# Side-chain replacements in a minibinder against an archease domain-containing protein

The surface covered by the binder was an almost entirely helical face of an archease domain-containing protein from a Candidatus Acetothermia bacterium. It combined a hydrophobic centre with polar and charged edges. All structures and binding effects described here were predicted by computation, and none was measured in a laboratory.

Target sequence: MEEIIIQRDEQNRILGLTGRGMEEGSLATTSTLHFLQATISSMTDYLHVTPDFSVGKELHLVVDRSDSHLNREIDAIMETLVIGLKMLAKEYPGDFVVHEATVSIRV

Starting binder sequence: LEEEKEELREEFEEAKEELVEVVEEAVELDPDLKKEKELVDRFVRHFGPLVAFFLKTEDDIEVLKAFLNFIVNFLKAVKEDFEEIIEELEQ

Predicted starting complex, target first:
Amino acid sequence: MEEIIIQRDEQNRILGLTGRGMEEGSLATTSTLHFLQATISSMTDYLHVTPDFSVGKELHLVVDRSDSHLNREIDAIMETLVIGLKMLAKEYPGDFVVHEATVSIRV
Amino acid sequence: LEEEKEELREEFEEAKEELVEVVEEAVELDPDLKKEKELVDRFVRHFGPLVAFFLKTEDDIEVLKAFLNFIVNFLKAVKEDFEEIIEELEQ
């Protein structure tokens, strides 16, 4: 079972995601990695921001929102990524799931 | 703005056509890739109307460019994967 957890702040902006249960050779995992490759490439090459990304036992992506002028562009990329991942969950019910969590951040 | 939107639409259509052609070639070489082709067809069928809707309704060109850059990069990543598969099959 592949599980993706989308992390949003209290204003519903995407902060990042975590993934687990990735399986080499599965179509769901392969498609997830294509979406993440597109995300990282668009962030780094087009927007010139660097998300914090790691792959190991679990997958972690943390969005860089330090330049607030880019928030709408970042949202366009991240919300489209979420649309793609939810399409995968519909295609592979029982094998792929997307959950959303709201992270409370005290300022 | 309308000229930039038309350029973005053309870029999406070109990336889409290139992906579809490569996927069709791969399935001709190995019919076991039919499930992968079906998944690609679902993505294309879903993203096409999404692109058309966003180009019609969003006027912030930098937001549109970010959205299209992501979509095109996804299509290219999938295409490159299929190109690698075709190379392996022809060896």

Target Phe35, Ile77, Thr80, Leu81 and Met87 lay at the centre, bordered by His34, Ser42, Tyr46, Arg72, Glu73 and Glu91. The 91-residue binder met them with its second and third helices and the connecting loop. In each round, a script made replacements in the best design so far, called the parent, and the variant was compared with it. Residues below belong to the binder unless assigned to the target.

## Round 1: Lys35 to Gly and Lys65 to Glu

These replacements were expected to hurt binding severely. Position 35 only grazed target Leu27 before and after. Glu65 still lay against target Tyr46 and formed a hydrogen bond to it, while Glu62 lost its own. This exchange hardly explained the result, although glycine may have destabilized helix 2.

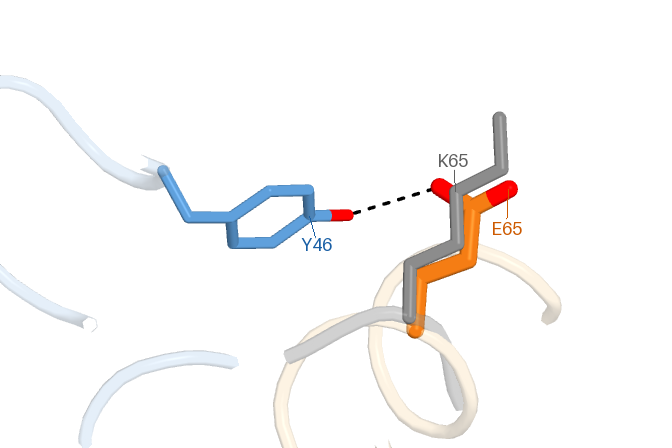
Lys65 to Glu beside target Tyr46, with the old side chain gray, the new one orange and the target blue. These views use one predicted model apiece and draw its polar contacts as dashes; the text counts only contacts that most of the models share.

## Round 2: Glu36 to Leu and Phe70 to Gln

The pair was expected to hurt greatly, and the variant could not be placed reliably on the target. Glu36 had rested on target Leu27, while Phe70 had nestled among target Phe35, Ala38, Thr39, Ile77, Thr80 and Leu81. Polar glutamine probably suited this largely hydrophobic pocket poorly.

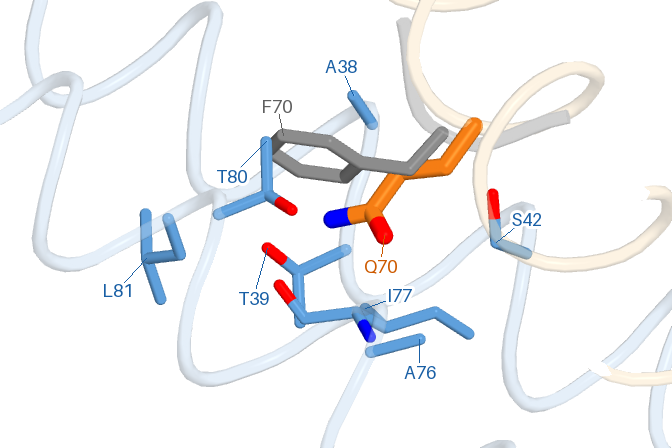
Phe70 to Gln, overlaid on the parent's pose, near target Ala38, Thr39, Ile77, Thr80 and Leu81.

## Round 3: His46 to Leu and Ala66 to Tyr

Binding was expected to suffer badly, and the binder's position became uncertain. His46 had contacted target Met87, and Ala66 had sat against target Glu73 and Ile77. A tyrosine ring may have been too large for the space alanine occupied.

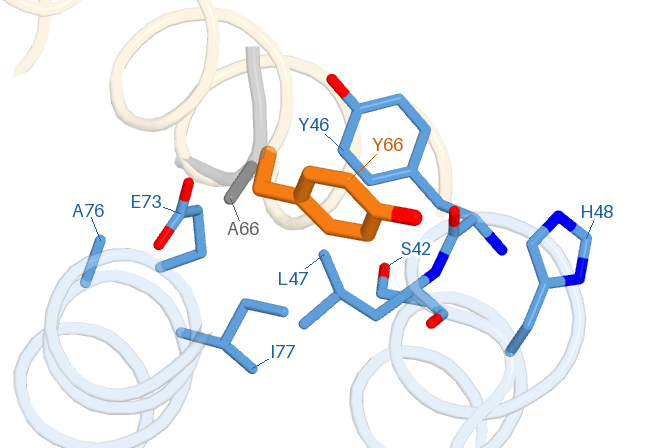
Ala66 to Tyr, superimposed on the parent's pose, near target Tyr46, Glu73 and Ile77.

## Round 4: Phe70 to Tyr and Ala77 to Asn

This combination was expected to do substantial harm, and it yielded no dependable pose. It added a hydroxyl to the ring in the central pocket and an amide where alanine had met target His34 and Gln37. Either polar group could have been costly to bury.

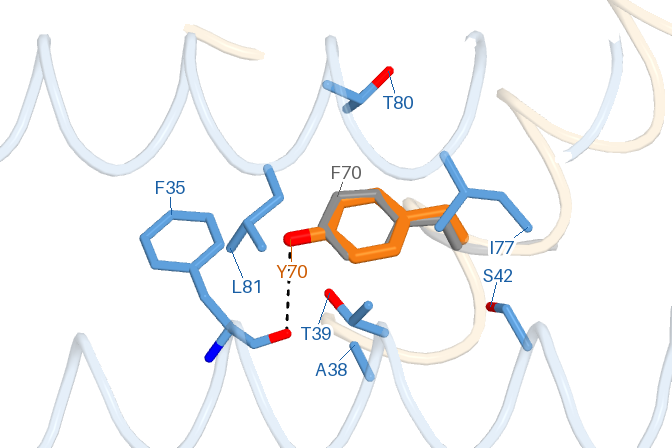
Phe70 to Tyr among target Phe35, Thr39, Ile77, Thr80 and Leu81.

## Round 5: Ala77 to Asn and Asp81 to Asn

The two asparagines were expected to hurt considerably. Asn81 preserved the contact with target His34, but Asn77 only brushed target His34, Gln37 and Ala38. Target Leu88 also changed partners, from Phe43 to Leu39. Looser packing at 77 and asparagine's weak helix preference were plausible causes.

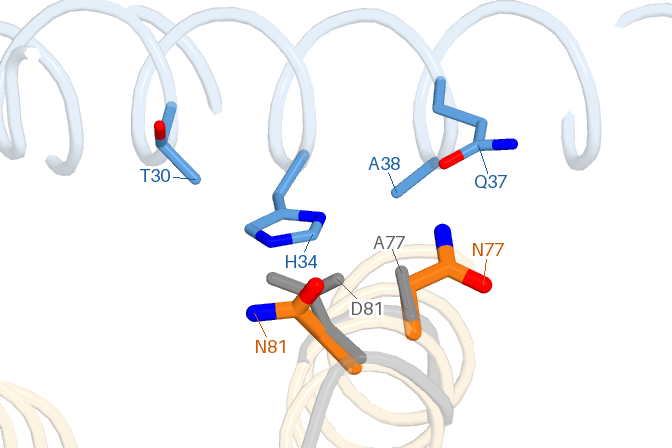
Ala77 to Asn and Asp81 to Asn near target His34, Gln37 and Ala38.

## Round 6: His46 to Ser and Ala66 to Arg

A heavy loss of binding was expected, with no trustworthy pose. Serine shortened the side chain facing target Met87. Arginine might have paired with target Glu73, but, like tyrosine, it probably needed more room than position 66 offered.

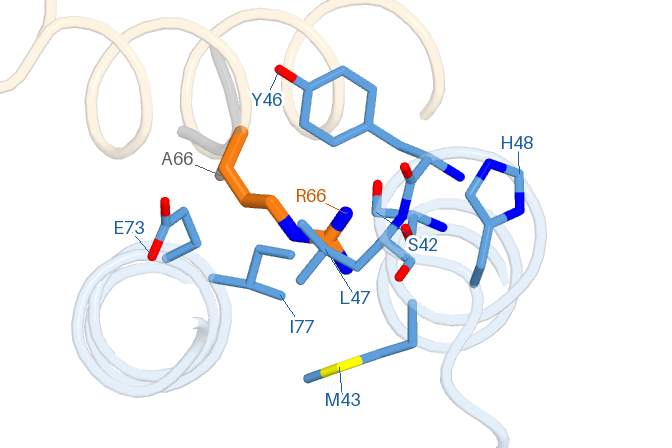
Ala66 to Arg, laid onto the parent's pose, near target Tyr46, Glu73 and Ile77.

## Round 7: Glu36 to Arg and Phe47 to Ile

Together these were expected to hurt markedly. Arg36 lay against target Leu27 as glutamate had, whereas Ile47 lost the contact with target Phe35 and found no lasting substitute. This suggested that position 47 needed the reach of an aromatic ring.

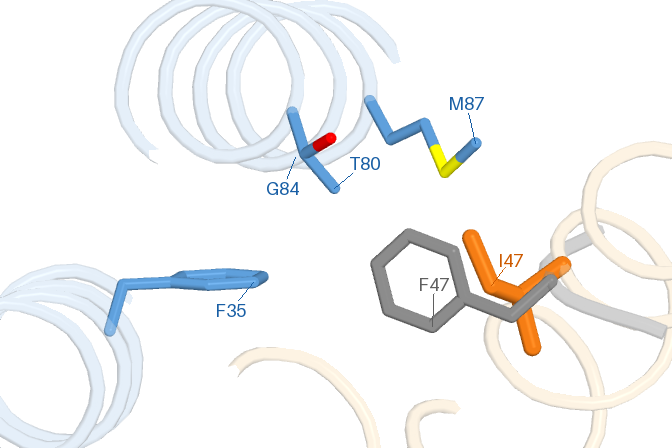
Phe47 to Ile near target Phe35, Thr80, Gly84 and Met87.

## Round 8: His46 to Gly and Phe47 to Tyr

The replacements were expected to help, and the variant became the parent. Tyr47 retained target Phe35, added packing against target Thr80 and Met87, and hydrogen-bonded to the target backbone at Thr80 and Gly84. Gly46 scarcely reached target Met87, and Leu39 gained target Leu88. The well-partnered hydroxyl offered a likely explanation, though glycine's contribution was not isolated.

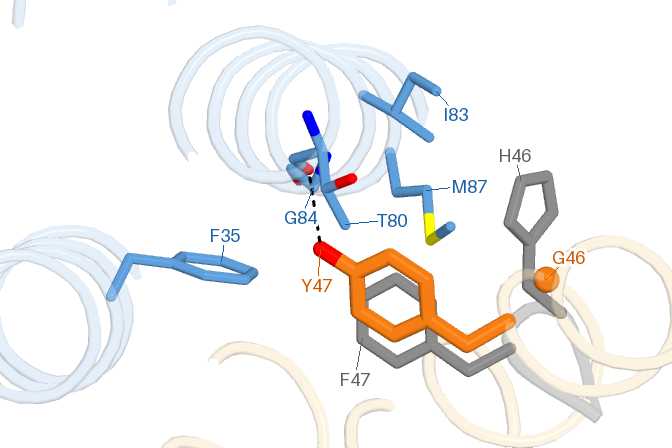
Phe47 to Tyr and His46 to Gly near target Phe35, Thr80, Gly84 and Met87.

## Round 9: Glu62 to Ile and Lys65 to Arg

This pair was expected to hurt severely. Ile62 still touched target Glu73 but could not hydrogen-bond to target Tyr46, from which Arg65 largely withdrew. In the loop, Glu58 lost its salt bridge and Asp60 its packing with target Arg72. Several small losses along this edge may have added up.

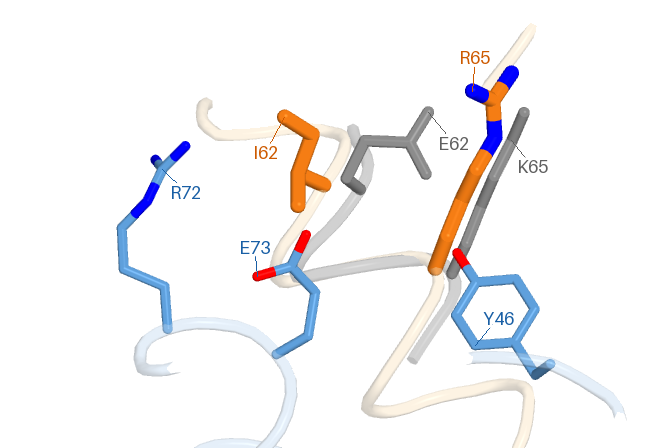
Glu62 to Ile and Lys65 to Arg near target Tyr46, Arg72 and Glu73.

## Round 10: Glu62 to Val and Phe70 to Tyr

The expected harm was large. Val62 kept target Glu73 but gave up the bond to target Tyr46. Tyr70 stayed in the pocket and hydrogen-bonded to the backbone of target Phe35. Elsewhere, Tyr47 lost its bond to target Gly84, Leu39 left target Leu88, and Glu58 parted from target Arg72. Accommodating the hydroxyl may have shifted the binder.

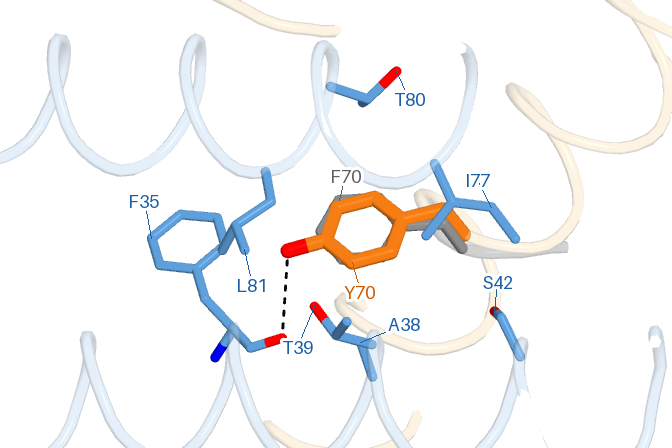
Phe70 to Tyr surrounded by target Phe35, Ala38, Thr39, Ile77 and Leu81.

## Round 11: Asn73 to Asp and Ala77 to Asn

These changes were expected to hurt greatly and left the pose unresolved. Asn73 had contacted target Ala38 and hydrogen-bonded to target Ser42. Aspartate put a charge there and could not donate a side-chain hydrogen bond. Asn77, facing target His34, again accompanied a poor prediction.

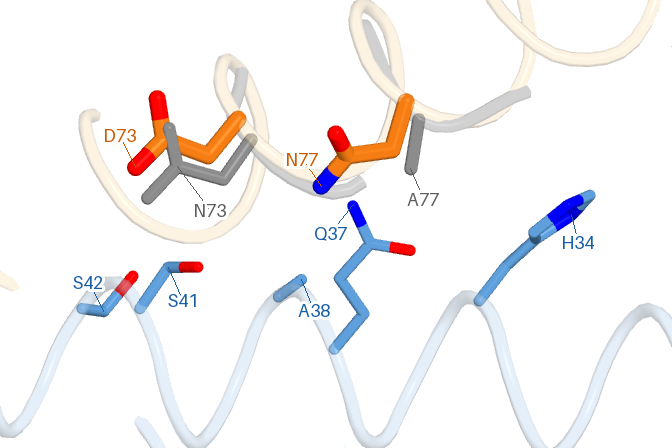
Asn73 to Asp and Ala77 to Asn, overlaid on the parent's pose, near target His34, Ala38 and Ser42.

## Round 12: Arg42 to Lys and Val63 to Thr

The pair was expected neither to help nor to hurt, and the parent was retained. Lys42 formed a salt bridge with target Glu91, which arginine only skimmed in this parent. Thr63 loosened valine's contact with target Arg72. The effects may have cancelled, or both may have been small.

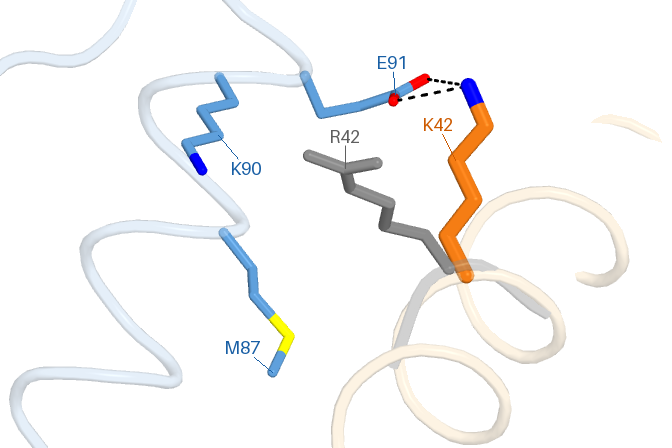
Arg42 to Lys near target Met87, Lys90 and Glu91.

## Round 13: Arg42 to Pro and Ala66 to Ile

Binding was expected to be badly hurt, and no reliable placement emerged. Proline removed the charge near target Glu91 and probably disrupted helix 2. Branched isoleucine may also have crowded target Tyr46, Glu73 and Ile77, which had surrounded Ala66.

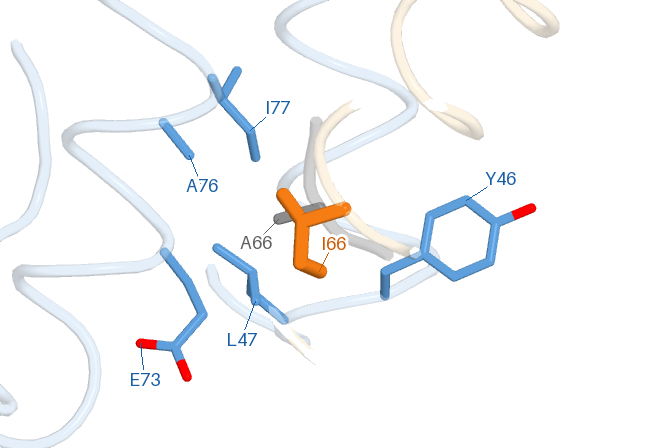
Ala66 to Ile near target Tyr46, Glu73 and Ile77.

## Round 14: Leu39 to Ile and Asp60 to Glu

Although conservative, these replacements were expected to hurt substantially, and the pose was doubtful. Leu39 had fitted against target Leu88, Glu91 and Tyr92, and Asp60 had formed a salt bridge with target Arg72. Side-chain shape or length may have mattered, but the contacts did not reveal which.

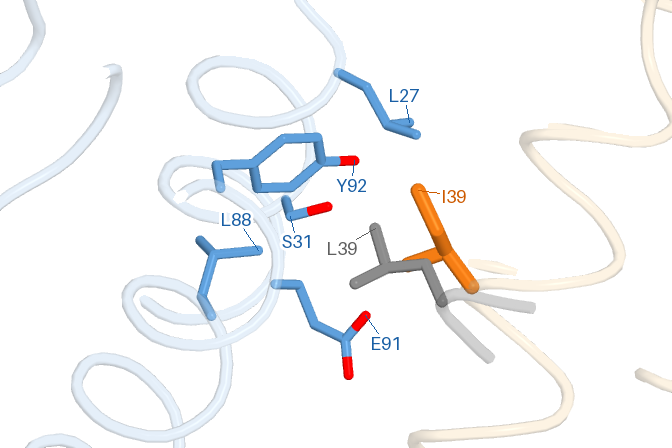
Leu39 to Ile near target Leu88, Glu91 and Tyr92.

## Round 15: Asn69 to His and Asp81 to Ile

This variant was expected to suffer a major loss, and its position was uncertain. Asn69 had hydrogen-bonded to target Ser42 while lying against target Tyr46, an arrangement that bulkier histidine perhaps could not reproduce. Isoleucine also removed a polar neighbour of target His34.

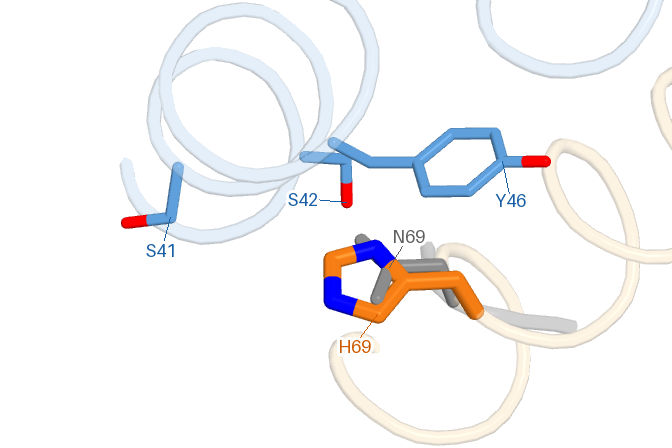
Asn69 to His near target Ser41, Ser42 and Tyr46.

## Round 16: Glu62 to Pro and Ala77 to Val

Both were carried forward, as the pair was expected to help. Val77 added target Gln37 to alanine's contact with target His34. Pro62 kept target Glu73, and Asp60 no longer sat close to that like charge. The hydrogen bond to target Tyr46 disappeared, so its loss alone was unlikely to explain rounds 1, 9 and 10. Proline may have suited the start of helix 3, and valine may have filled space better.

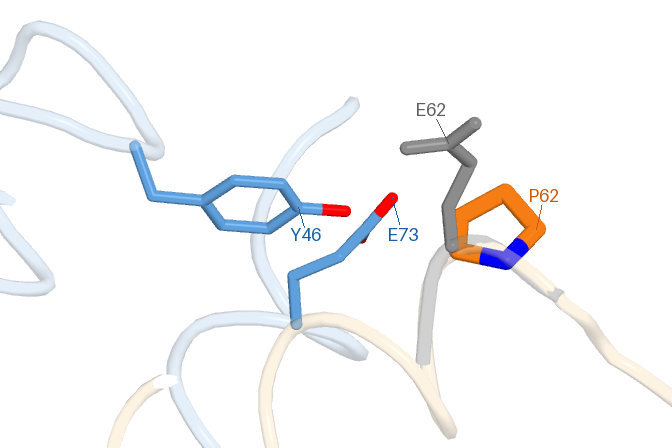
Glu62 to Pro near target Tyr46 and Glu73.

## Round 17: Val22 to Ala and Arg42 to Lys

No appreciable change was expected, so the parent stood. Position 22, in helix 1, made no persistent target contact with either side chain. Lysine reproduced arginine's salt bridge with target Glu91. Glu58 lost its bridge to target Arg72, apparently at little cost.

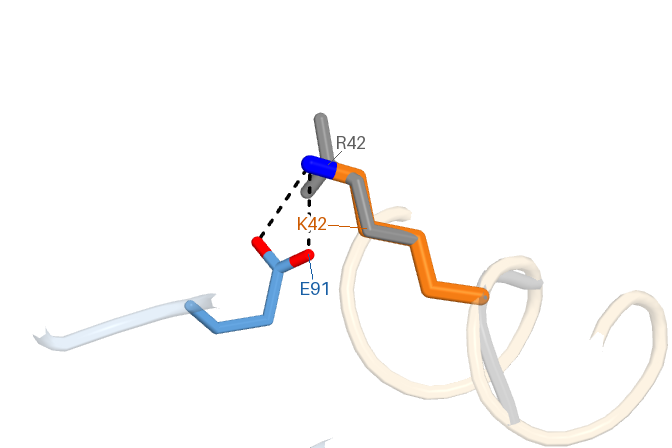
Arg42 to Lys beside target Glu91.

## Round 18: Lys35 to Glu and Val78 to Thr

The expected effect was neutral, and neither replacement was kept. Glu35 settled against target Leu27, which lysine had only grazed. Thr78 exchanged valine's packing on target His34 for a hydrogen bond, while Asp81 lost its bond to that histidine, perhaps an even trade.

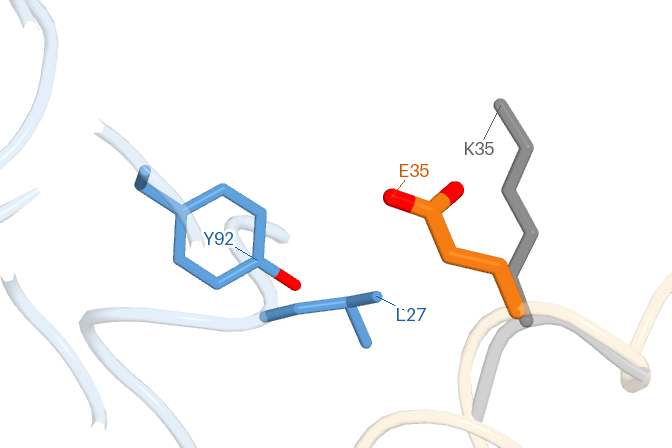
Lys35 to Glu near target Leu27 and Tyr92.

## Round 19: Val78 to Thr and Asp81 to His

These replacements were expected to make little difference, leaving the parent in place. Thr78 made only slight contact with target His34, and His81 rested against it without aspartate's hydrogen bond. This end of the interface seemed tolerant of modest polar changes.

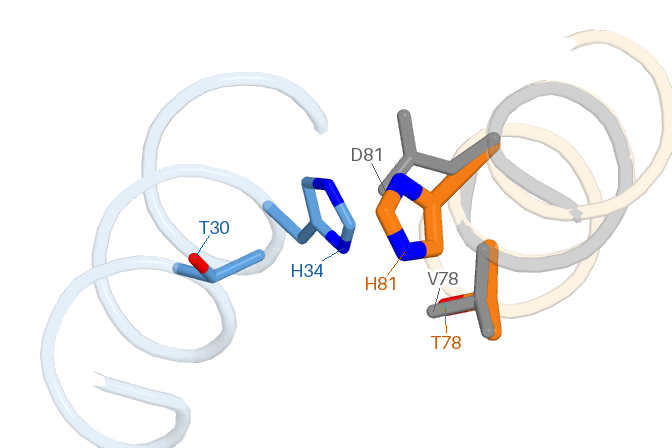
Asp81 to His and Val78 to Thr near target Thr30 and His34.

## His46 to Gly, Phe47 to Tyr, Glu62 to Pro and Ala77 to Val combined

The best design came from round 16 and carried these four replacements. It was expected to bind better than the starting design, and its interface was modelled with confidence.

Final binder sequence: LEEEKEELREEFEEAKEELVEVVEEAVELDPDLKKEKELVDRFVRGYGPLVAFFLKTEDDIPVLKAFLNFIVNFLKVVKEDFEEIIEELEQ

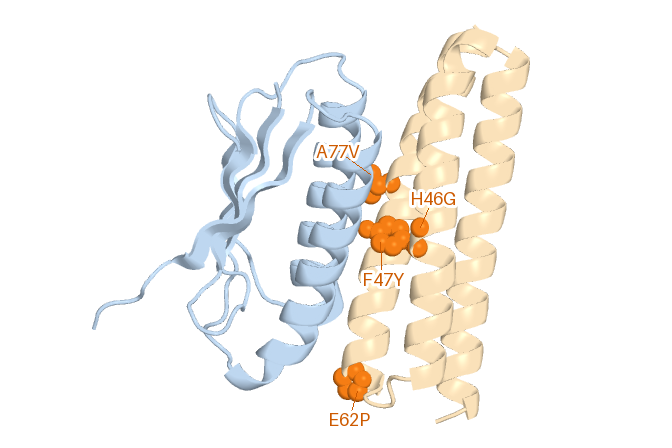
The final complex, with the target pale blue, the binder pale orange and the replaced side chains as orange spheres.

Because replacements came in pairs, individual preferences remained inferences. The predictions favored an aromatic core: Phe70 in the central pocket, Phe43 and Phe74 against target Phe35, and Tyr47 bonding to the backbone of target Thr80 and Gly84, with Gly46 alongside. Around it they favored Leu39 against target Leu88, small Ala66, Val77 against target His34 and Gln37, and Asn69 and Asn73 as partners for target Ser42. At the edges, they supported Pro62, Asp60 opposite target Arg72, and arginine or lysine at 42 opposite target Glu91, with some latitude at 78 and 81. They argued against bulk at 66, polar groups at 70, asparagine at 77, isoleucine at 47, and glycine at 35 or proline at 42 within helix 2.